Side-chain swaps in a minibinder against the Xcc1710-like domain-containing protein

The target is the Xcc1710-like domain-containing protein.

Target sequence: MKLHHTVTEHLNQFASYGDGFVKVNDVRYEGSLIVTPEEIREWRPTRFETLTPDDFAVLLELKPELVLLGTGNALRFPHPRLTAALAAAHVGFDAMDTGAMCRTFNILTAESRRVIAVVLGG

Starting binder: QDAMERLLEEYEAVVRESAASAVRELRARGSSLPAKVERVAEAFVEQGREYFRAWREQGGDEELRTQLLTGMLIARAVFASALDFRDQ

Co-folded model of the target and the binder:
Amino acid sequence: MKLHHTVTEHLNQFASYGDGFVKVNDVRYEGSLIVTPEEIREWRPTRFETLTPDDFAVLLELKPELVLLGTGNALRFPHPRLTAALAAAHVGFDAMDTGAMCRTFNILTAESRRVIAVVLGG
Amino acid sequence: QDAMERLLEEYEAVVRESAASAVRELRARGSSLPAKVERVAEAFVEQGREYFRAWREQGGDEELRTQLLTGMLIARAVFASALDFRDQ
């Protein structure tokens, strides 16, 4: 039996990053993002200080193995209560400066891990 | 010493070993990044201790195990990526 369609998955990669932006697949984004291997979506929080537990809990619908948070030019870790829903679902979580996050996402995605990156704009 | 305390020690060792390996290579290349790598490593160590405090009080050993095991995976990737730079 022959199929008339070939399904080709194009996995997202961070191509570059800078002050206030990331590039995914050569498209520049300056707002907060959710980046999965297959999708790019807007993410609600705009500042680290305004993160809420719901900002992380909504990510569970995307069925991540782990979540990486890019916090800008400086490393900042959210309080574990903010990511408790991820932990309860056995989803790994970590935070890092945005450059490290971009590089780590690309490595883990290339290793076939279902990683979801969340990036704060600015 | 219990199993979670041993896991935290393993996490810290992985972080420090991965960072030290990156620092040695960066110094050999004449890079200015070793100090940043060392600060990131210290932040990872402190984060593991924060997860330990936050979850042990709540009886959340399975959540803590997930966080520490994931953190080891991430730390290896983070410090390996320090050798494959775009300028900042």
């Amino acid at each position: 039996m022959k199929l008339h369609h070939t399904v080709t998955e194009h996995l997202n990669q961070f191509a570059s990053y800078g002050d206030g932006f990331v590039k995914v697949n050569d498209v520049r984004y300056e707002g907060s993002l959710i980046v999965t291997p297959e999708e790019i979506r807007e993410w609600r929080p705009t500042r680290f200080e305004t993160l809420t537990p719901d900002d992380f809990a909504v990510l569970l619908e995307l069925k991540p193995e782990l979540v990486l948070l890019g916090t800008g030019n400086a490393l900042r870790f959210p309080h574990p209560r903010l990511t408790a829903a991820l932990a309860a679902a056995h989803v790994g979580f970590d935070a890092m400066d945005t450059g490290a996050m971009c590089r780590t996402f690309n490595i883990l995605t290339a290793e076939s891990r279902r990683v979801i990156a969340v990036v704060l704009g600015g | 010493q219990d199993a979670m305390e041993r896991l935290l020690e393993e996490y810290e060792a992985v972080v420090r070993e991965s960072a030290a390996s990156a620092v040695r290579e960066l110094r050999a290349r004449g890079s200015s990044l070793p100090a940043k790598v060392e600060r990131v490593a210290e932040a990872f160590v402190e984060q593991g201790r924060e997860y330990f405090r936050a979850w042990r009080e709540q009886g959340g050993d399975e959540e803590l195990r997930t966080q520490l095991l994931t953190g080891m995976l991430i730390a290896r990737a983070v410090f390996a990526s320090a050798l494959d730079f775009r300028d900042q």

Every structure and binding outcome here comes from computation, with no experimental measurement behind it.

Trial 1. What happens when the starting binder takes both L73F and V78I? In its third helix, Leu73 rests against the target's Leu108 and Arg113, and Val78 against the target's Met96 and Thr104.

Result: The variant underperforms in silico, so the start remains the running best. The model cannot place it reliably on the target. Both swaps add bulk and may crowd the interface, but neither can be blamed individually.

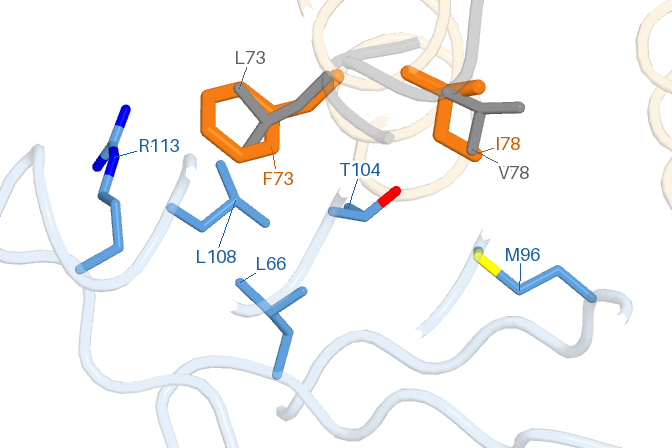
L73F and V78I near target Met96, Thr104, Leu108 and Arg113, with old side chains gray, new ones orange and target residues blue. Each close-up shows one of several predicted models, with close polar atoms joined by dashes; the description keeps to bonds found in a majority of the models.

Trial 2. How does L73W fare alone, putting tryptophan where the binder's leucine meets target Leu108 and Arg113?

Result: By the model, this variant is less likely to bind, and the swap is dropped. No dependable complex emerges. The broad, rigid indole ring may not fit the space that leucine occupies.

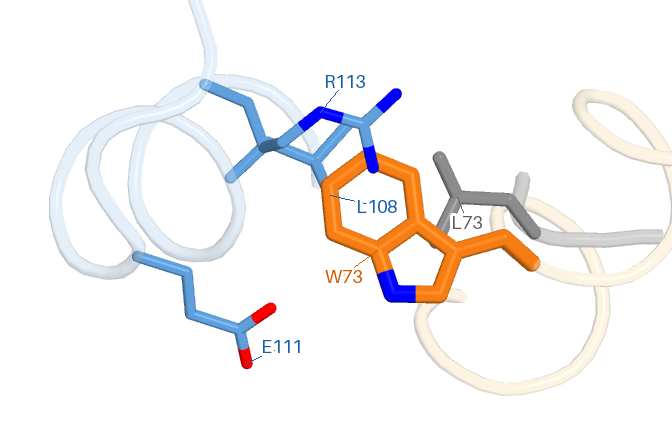
L73W beside target Leu108, Glu111 and Arg113.

Trial 3. What does R86K do? Binder Arg86 lies in the loop after the third helix and makes no lasting contact with the target.

Result: It performs about the same in silico, and arginine stays. Lysine makes no lasting contact either and keeps the positive charge, so the target probably sees little difference.

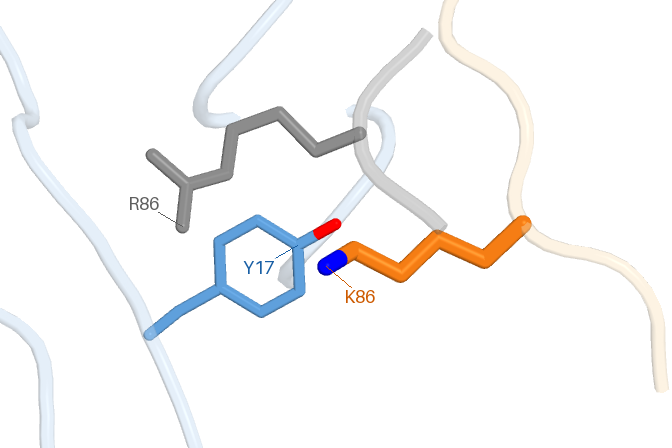
R86K near target Tyr17, with the old binder laid onto the new pose.

Trial 4. What follows from L73A, which shortens the binder leucine touching target Leu108 and Arg113 to a methyl group?

Result: The alanine variant underperforms the running best in silico and is set aside. Its placement is uncertain, but alanine is probably too short to reach those neighbours. Taken with tryptophan, this suggests a preference for intermediate size.

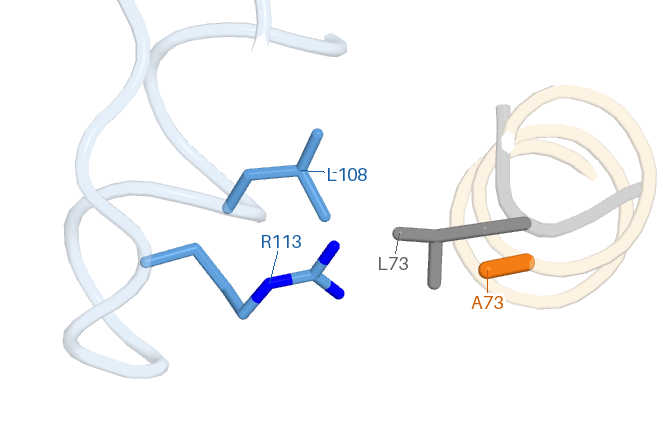
L73A with target Leu108 and Arg113.

Trial 5. How does the binder respond to I74N? Its Ile74, in the third helix, lies against target Leu66, Leu68 and Asp94.

Result: Binding becomes less likely, by the model, so isoleucine stays. There is no trustworthy pose to inspect. A polar amide beside two leucines would plausibly give up its hydrogen bonds to water and get little in return.

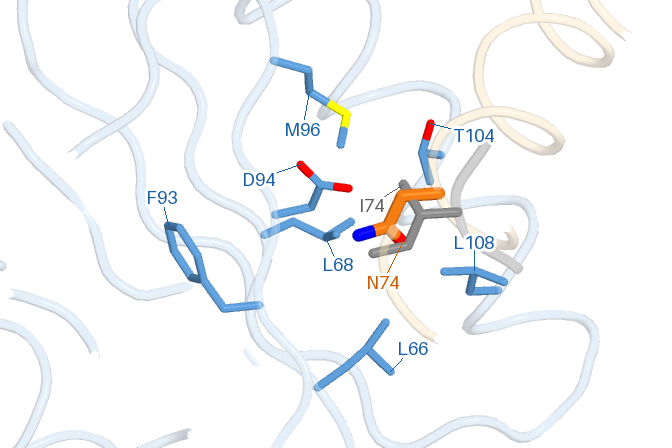
I74N laid onto the earlier design's pose, among target residues including Leu66, Leu68 and Asp94.

Trial 6. What is the effect of S81E? Binder Ser81, late in the third helix, touches target Arg103 and hydrogen-bonds to it.

Result: The swap underperforms in silico and is not kept. The model settles on no convincing arrangement. Although glutamate could attract arginine, it may be too long for a spot where the small serine already reaches its partner.

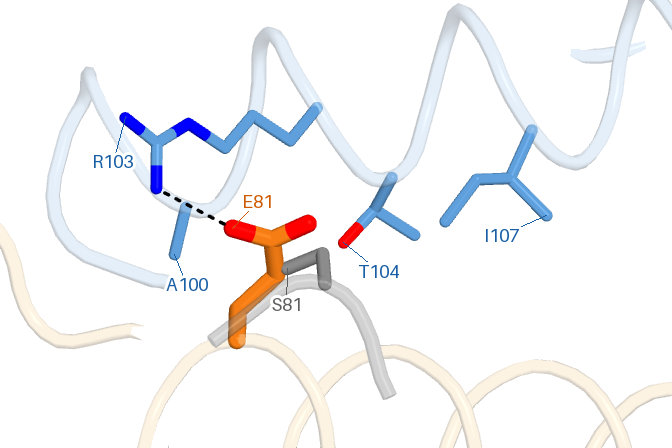
S81E with target Ala100, Arg103, Thr104 and Ile107.

Trial 7. What comes of E50H in the binder's second helix, where Glu50 has no consistent target partner?

Result: The variant is about as likely to bind, by the model, and the start remains the running best. His50 meets target Phe77 and the binder shifts. Binder Gln47 gains hydrogen bonds to target Asp94 and the Ala95 backbone, and binder Trp55 reaches target Pro80, while binder Ser81 stops packing against target Arg103. The added contacts bring no clear net benefit.

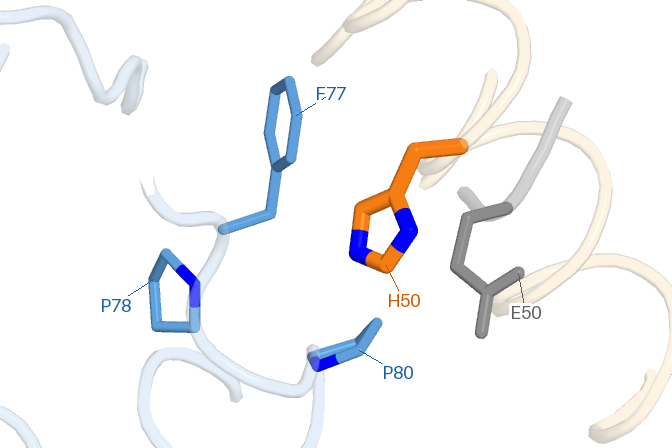
E50H near target Phe77, Pro78 and Pro80.

Trial 8. How do W55Y and R86P fare together? Binder Trp55, in the second helix, leans on target Ala87, while the binder's loop residue Arg86 has no regular partner.

Result: The pair outperforms the start in silico by a wide margin and becomes the running best. Tyr55 still meets target Ala87, Pro86 makes no persistent contact, and the backbone of binder Ser81 gains a hydrogen bond to target Arg103. A smaller ring may seat more easily, or proline may stiffen the loop, but the trial cannot separate the two.

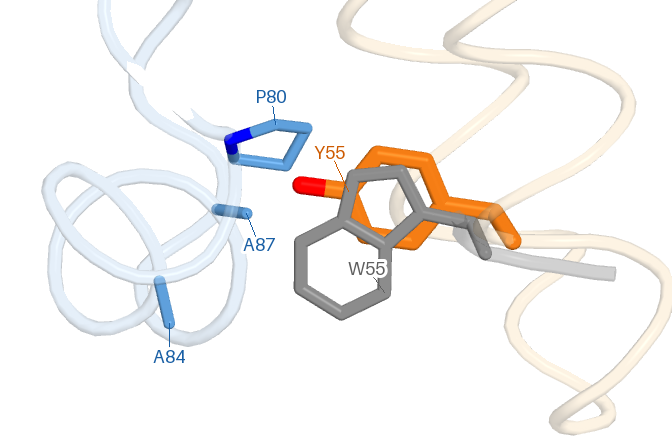
W55Y with target Pro80, Ala84 and Ala87.

Trial 9. What does T70S do to this new running best? Binder Thr70, in the third helix, sits against target Leu66 and Gly92.

Result: The variant is more likely to bind, by the model, and Ser70 is carried forward. Serine only grazes target Leu66, Gly92 and Phe93, and binder Ile74 loses touch with Leu66. However, new hydrogen bonds join binder Thr66 to target His90 and binder Gln67 to the target's Val91 backbone. Removing a methyl group may let the helix settle where these neighbours bond better.

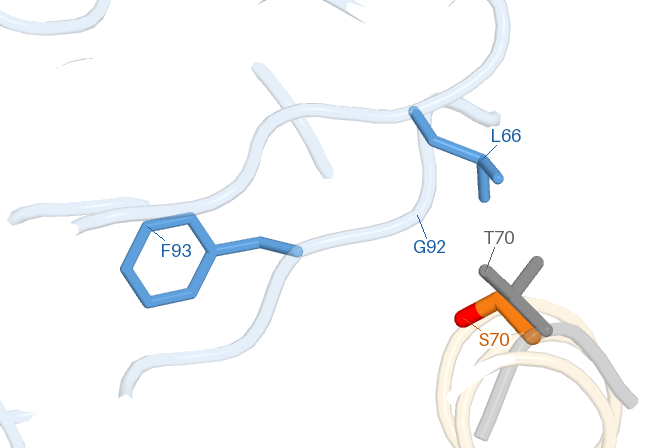
T70S beside target Leu66, Gly92 and Phe93.

Trial 10. What happens with F85E, in the binder's end loop, where phenylalanine lies against target Arg103?

Result: Glutamate outperforms phenylalanine in silico and joins the running best. Glu85 keeps the contact with target Arg103 and adds a salt bridge to it, the likely source of the gain. The loop may give glutamate room that helical position 81 does not.

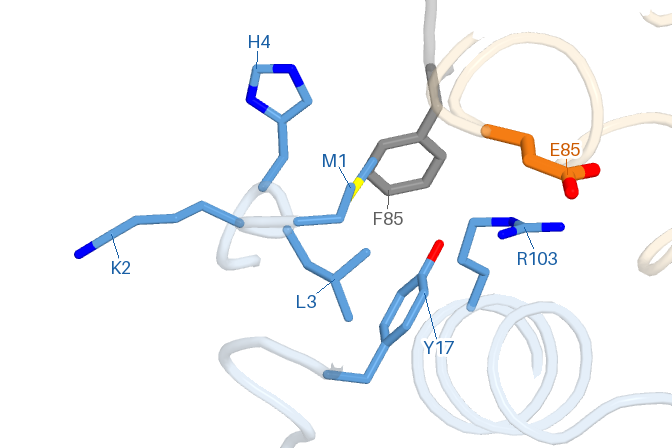
F85E with target Arg103, Tyr17 and Met1 through His4.

Trial 11. How does Q67Y turn out? Binder Gln67, in the third helix, hydrogen-bonds to the target backbone at Val91 and Phe93.

Result: The two designs are roughly level in silico, and glutamine stays. Tyr67 loses those bonds and only brushes target Phe93 and Asp94. A new hydrogen bond between binder Tyr51 and target Thr83 may compensate.

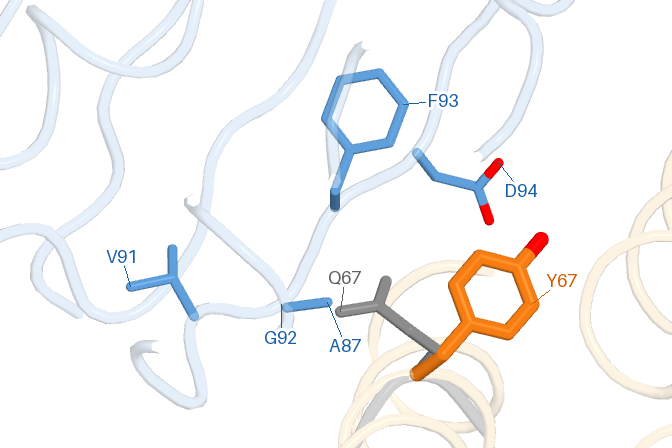
Q67Y near target Ala87 and Val91 through Asp94.

Trial 12. What do L73S and E85L do together? Binder Leu73 contacts target Leu108 and Arg113, and binder Glu85 forms the salt bridge with target Arg103.

Result: By the model, this variant is far less likely to bind, and both swaps are dropped. Ser73 hardly reaches Arg113, while Leu85 touches Arg103 but cannot pair with its charge. Binder Lys36 loses a salt bridge to target Asp97 and binder Ala77 leaves target Leu108, though binder Ala43 now meets target Leu75. Lost packing and lost charge pairing probably both matter, in unknown shares.

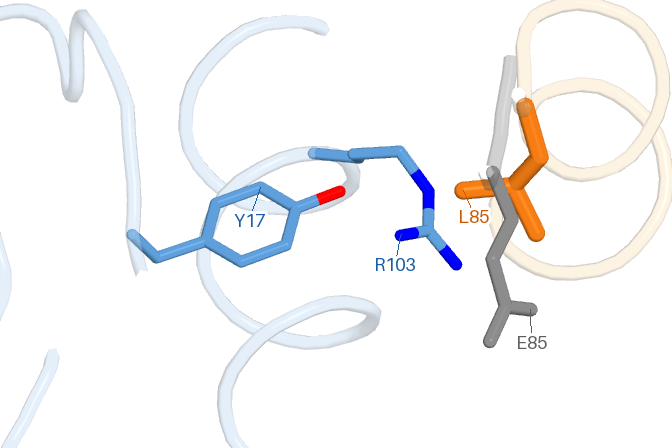
E85L with target Tyr17 and Arg103.

Trial 13. What about L73E, which puts a negative charge where the binder's leucine meets target Leu108 and Arg113?

Result: Binding is about equally likely, by the model, so leucine remains. Glu73 keeps both contacts and forms a salt bridge with Arg113, but it also comes close to the negatively charged target Glu111. Attraction and repulsion may cancel, while glutamate's medium length preserves the packing.

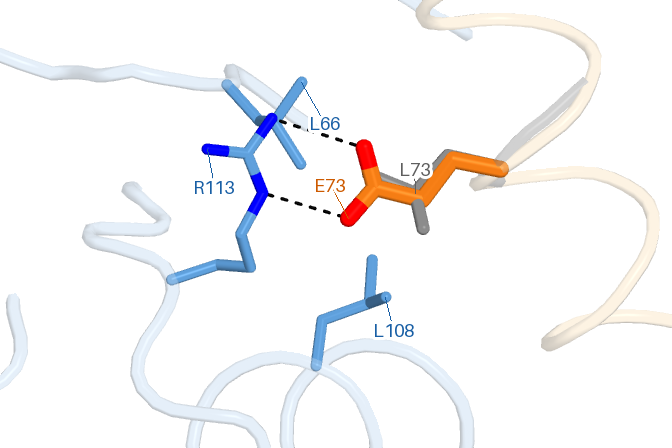
L73E beside target Leu66, Leu108 and Arg113.

Trial 14. How does the combination of I74Q and P86F fare? In the running best, Ile74 rests on target Leu68 and Asp94, and Pro86 just skims target Tyr17.

Result: It underperforms heavily in silico, and neither swap is kept. With no reliable pose, contacts cannot explain the drop. An amide at position 74 recalls I74N, but removing proline could also loosen the loop.

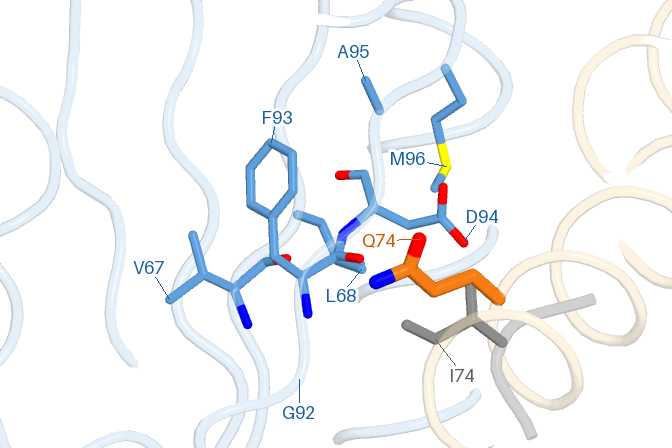
I74Q laid onto the earlier design's pose, with target Val67, Leu68 and Gly92 through Met96.

Trial 15. What is the effect of Y51L in the binder's second helix, where Tyr51 lies against target Pro80?

Result: Leucine roughly matches tyrosine in silico, leaving the running best unchanged. Leu51 still touches Pro80, although binder Glu50 and Ala54 no longer do. A nonpolar contact here seems to suffice without an aromatic ring.

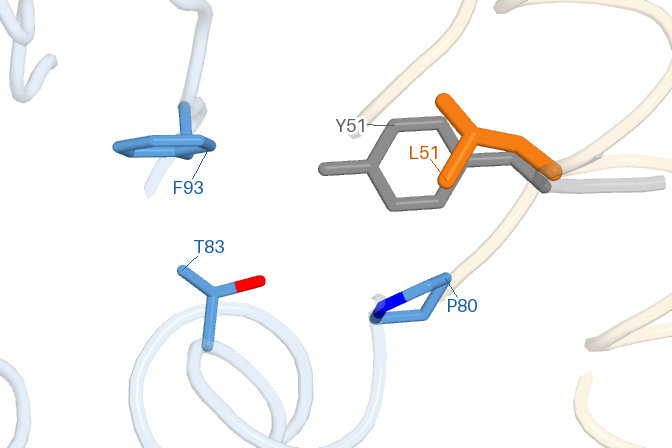
Y51L with target Pro80, Thr83 and Phe93.

Trial 16. What does Q47Y change? Binder Gln47, also in the second helix, sits against target Phe77.

Result: The model finds the variant about as likely to bind, and glutamine is retained. Tyr47 keeps the Phe77 contact, while binder Gln67 loses its hydrogen bond to the target's Val91 backbone. Any benefit from bringing two rings together may be offset by that loss.

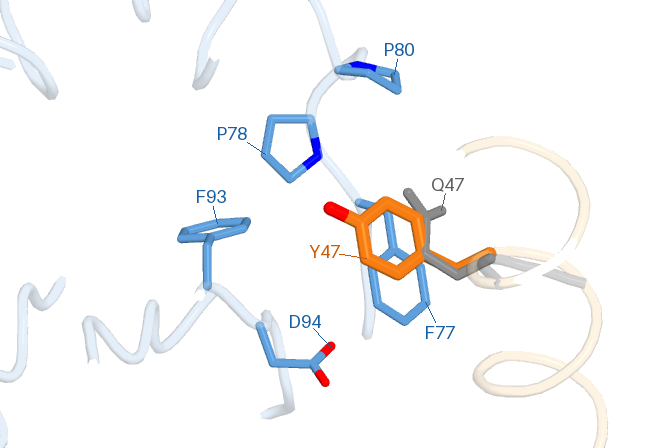
Q47Y near target Phe77, Pro78, Pro80, Phe93 and Asp94.

The best design overall carries W55Y, T70S, F85E and R86P, and by the model it is far more likely to bind than the start.

Final binder: QDAMERLLEEYEAVVRESAASAVRELRARGSSLPAKVERVAEAFVEQGREYFRAYREQGGDEELRTQLLSGMLIARAVFASALDEPDQ

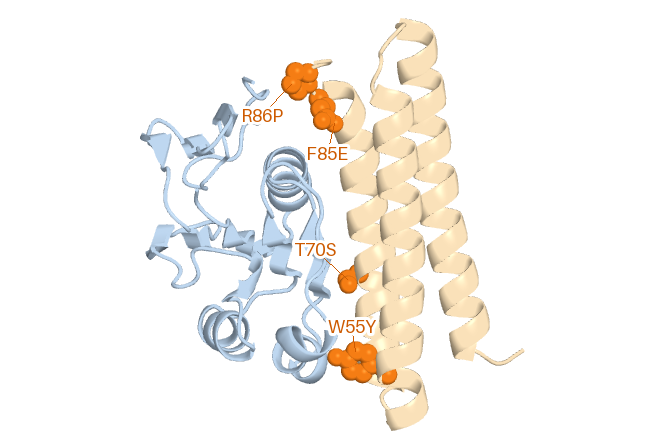
The whole final complex, with the target pale blue, the binder pale orange and side chains that differ from the start as orange spheres.

The predictions favor a binder whose third helix lays moderately sized nonpolar side chains on the target: Leu73 on target Leu108 and Arg113, Ile74 on target Leu68, and Val78 on target Met96 and Thr104. Glutamate also serves at binder position 73. Serine is preferred to threonine at position 70, near the hydrogen-bonding Thr66 and Gln67. Target Arg103 is best met by a small hydrogen-bonding residue at binder position 81 and an acidic one at 85. Binder Tyr55 and Pro86 are favored as a pair. The second helix covers target Phe77 and Pro80 and tolerates the swaps tried at 47, 50 and 51.

The predictions argue against very large or very small side chains at binder position 73, a polar amide at 74, and glutamate at 81.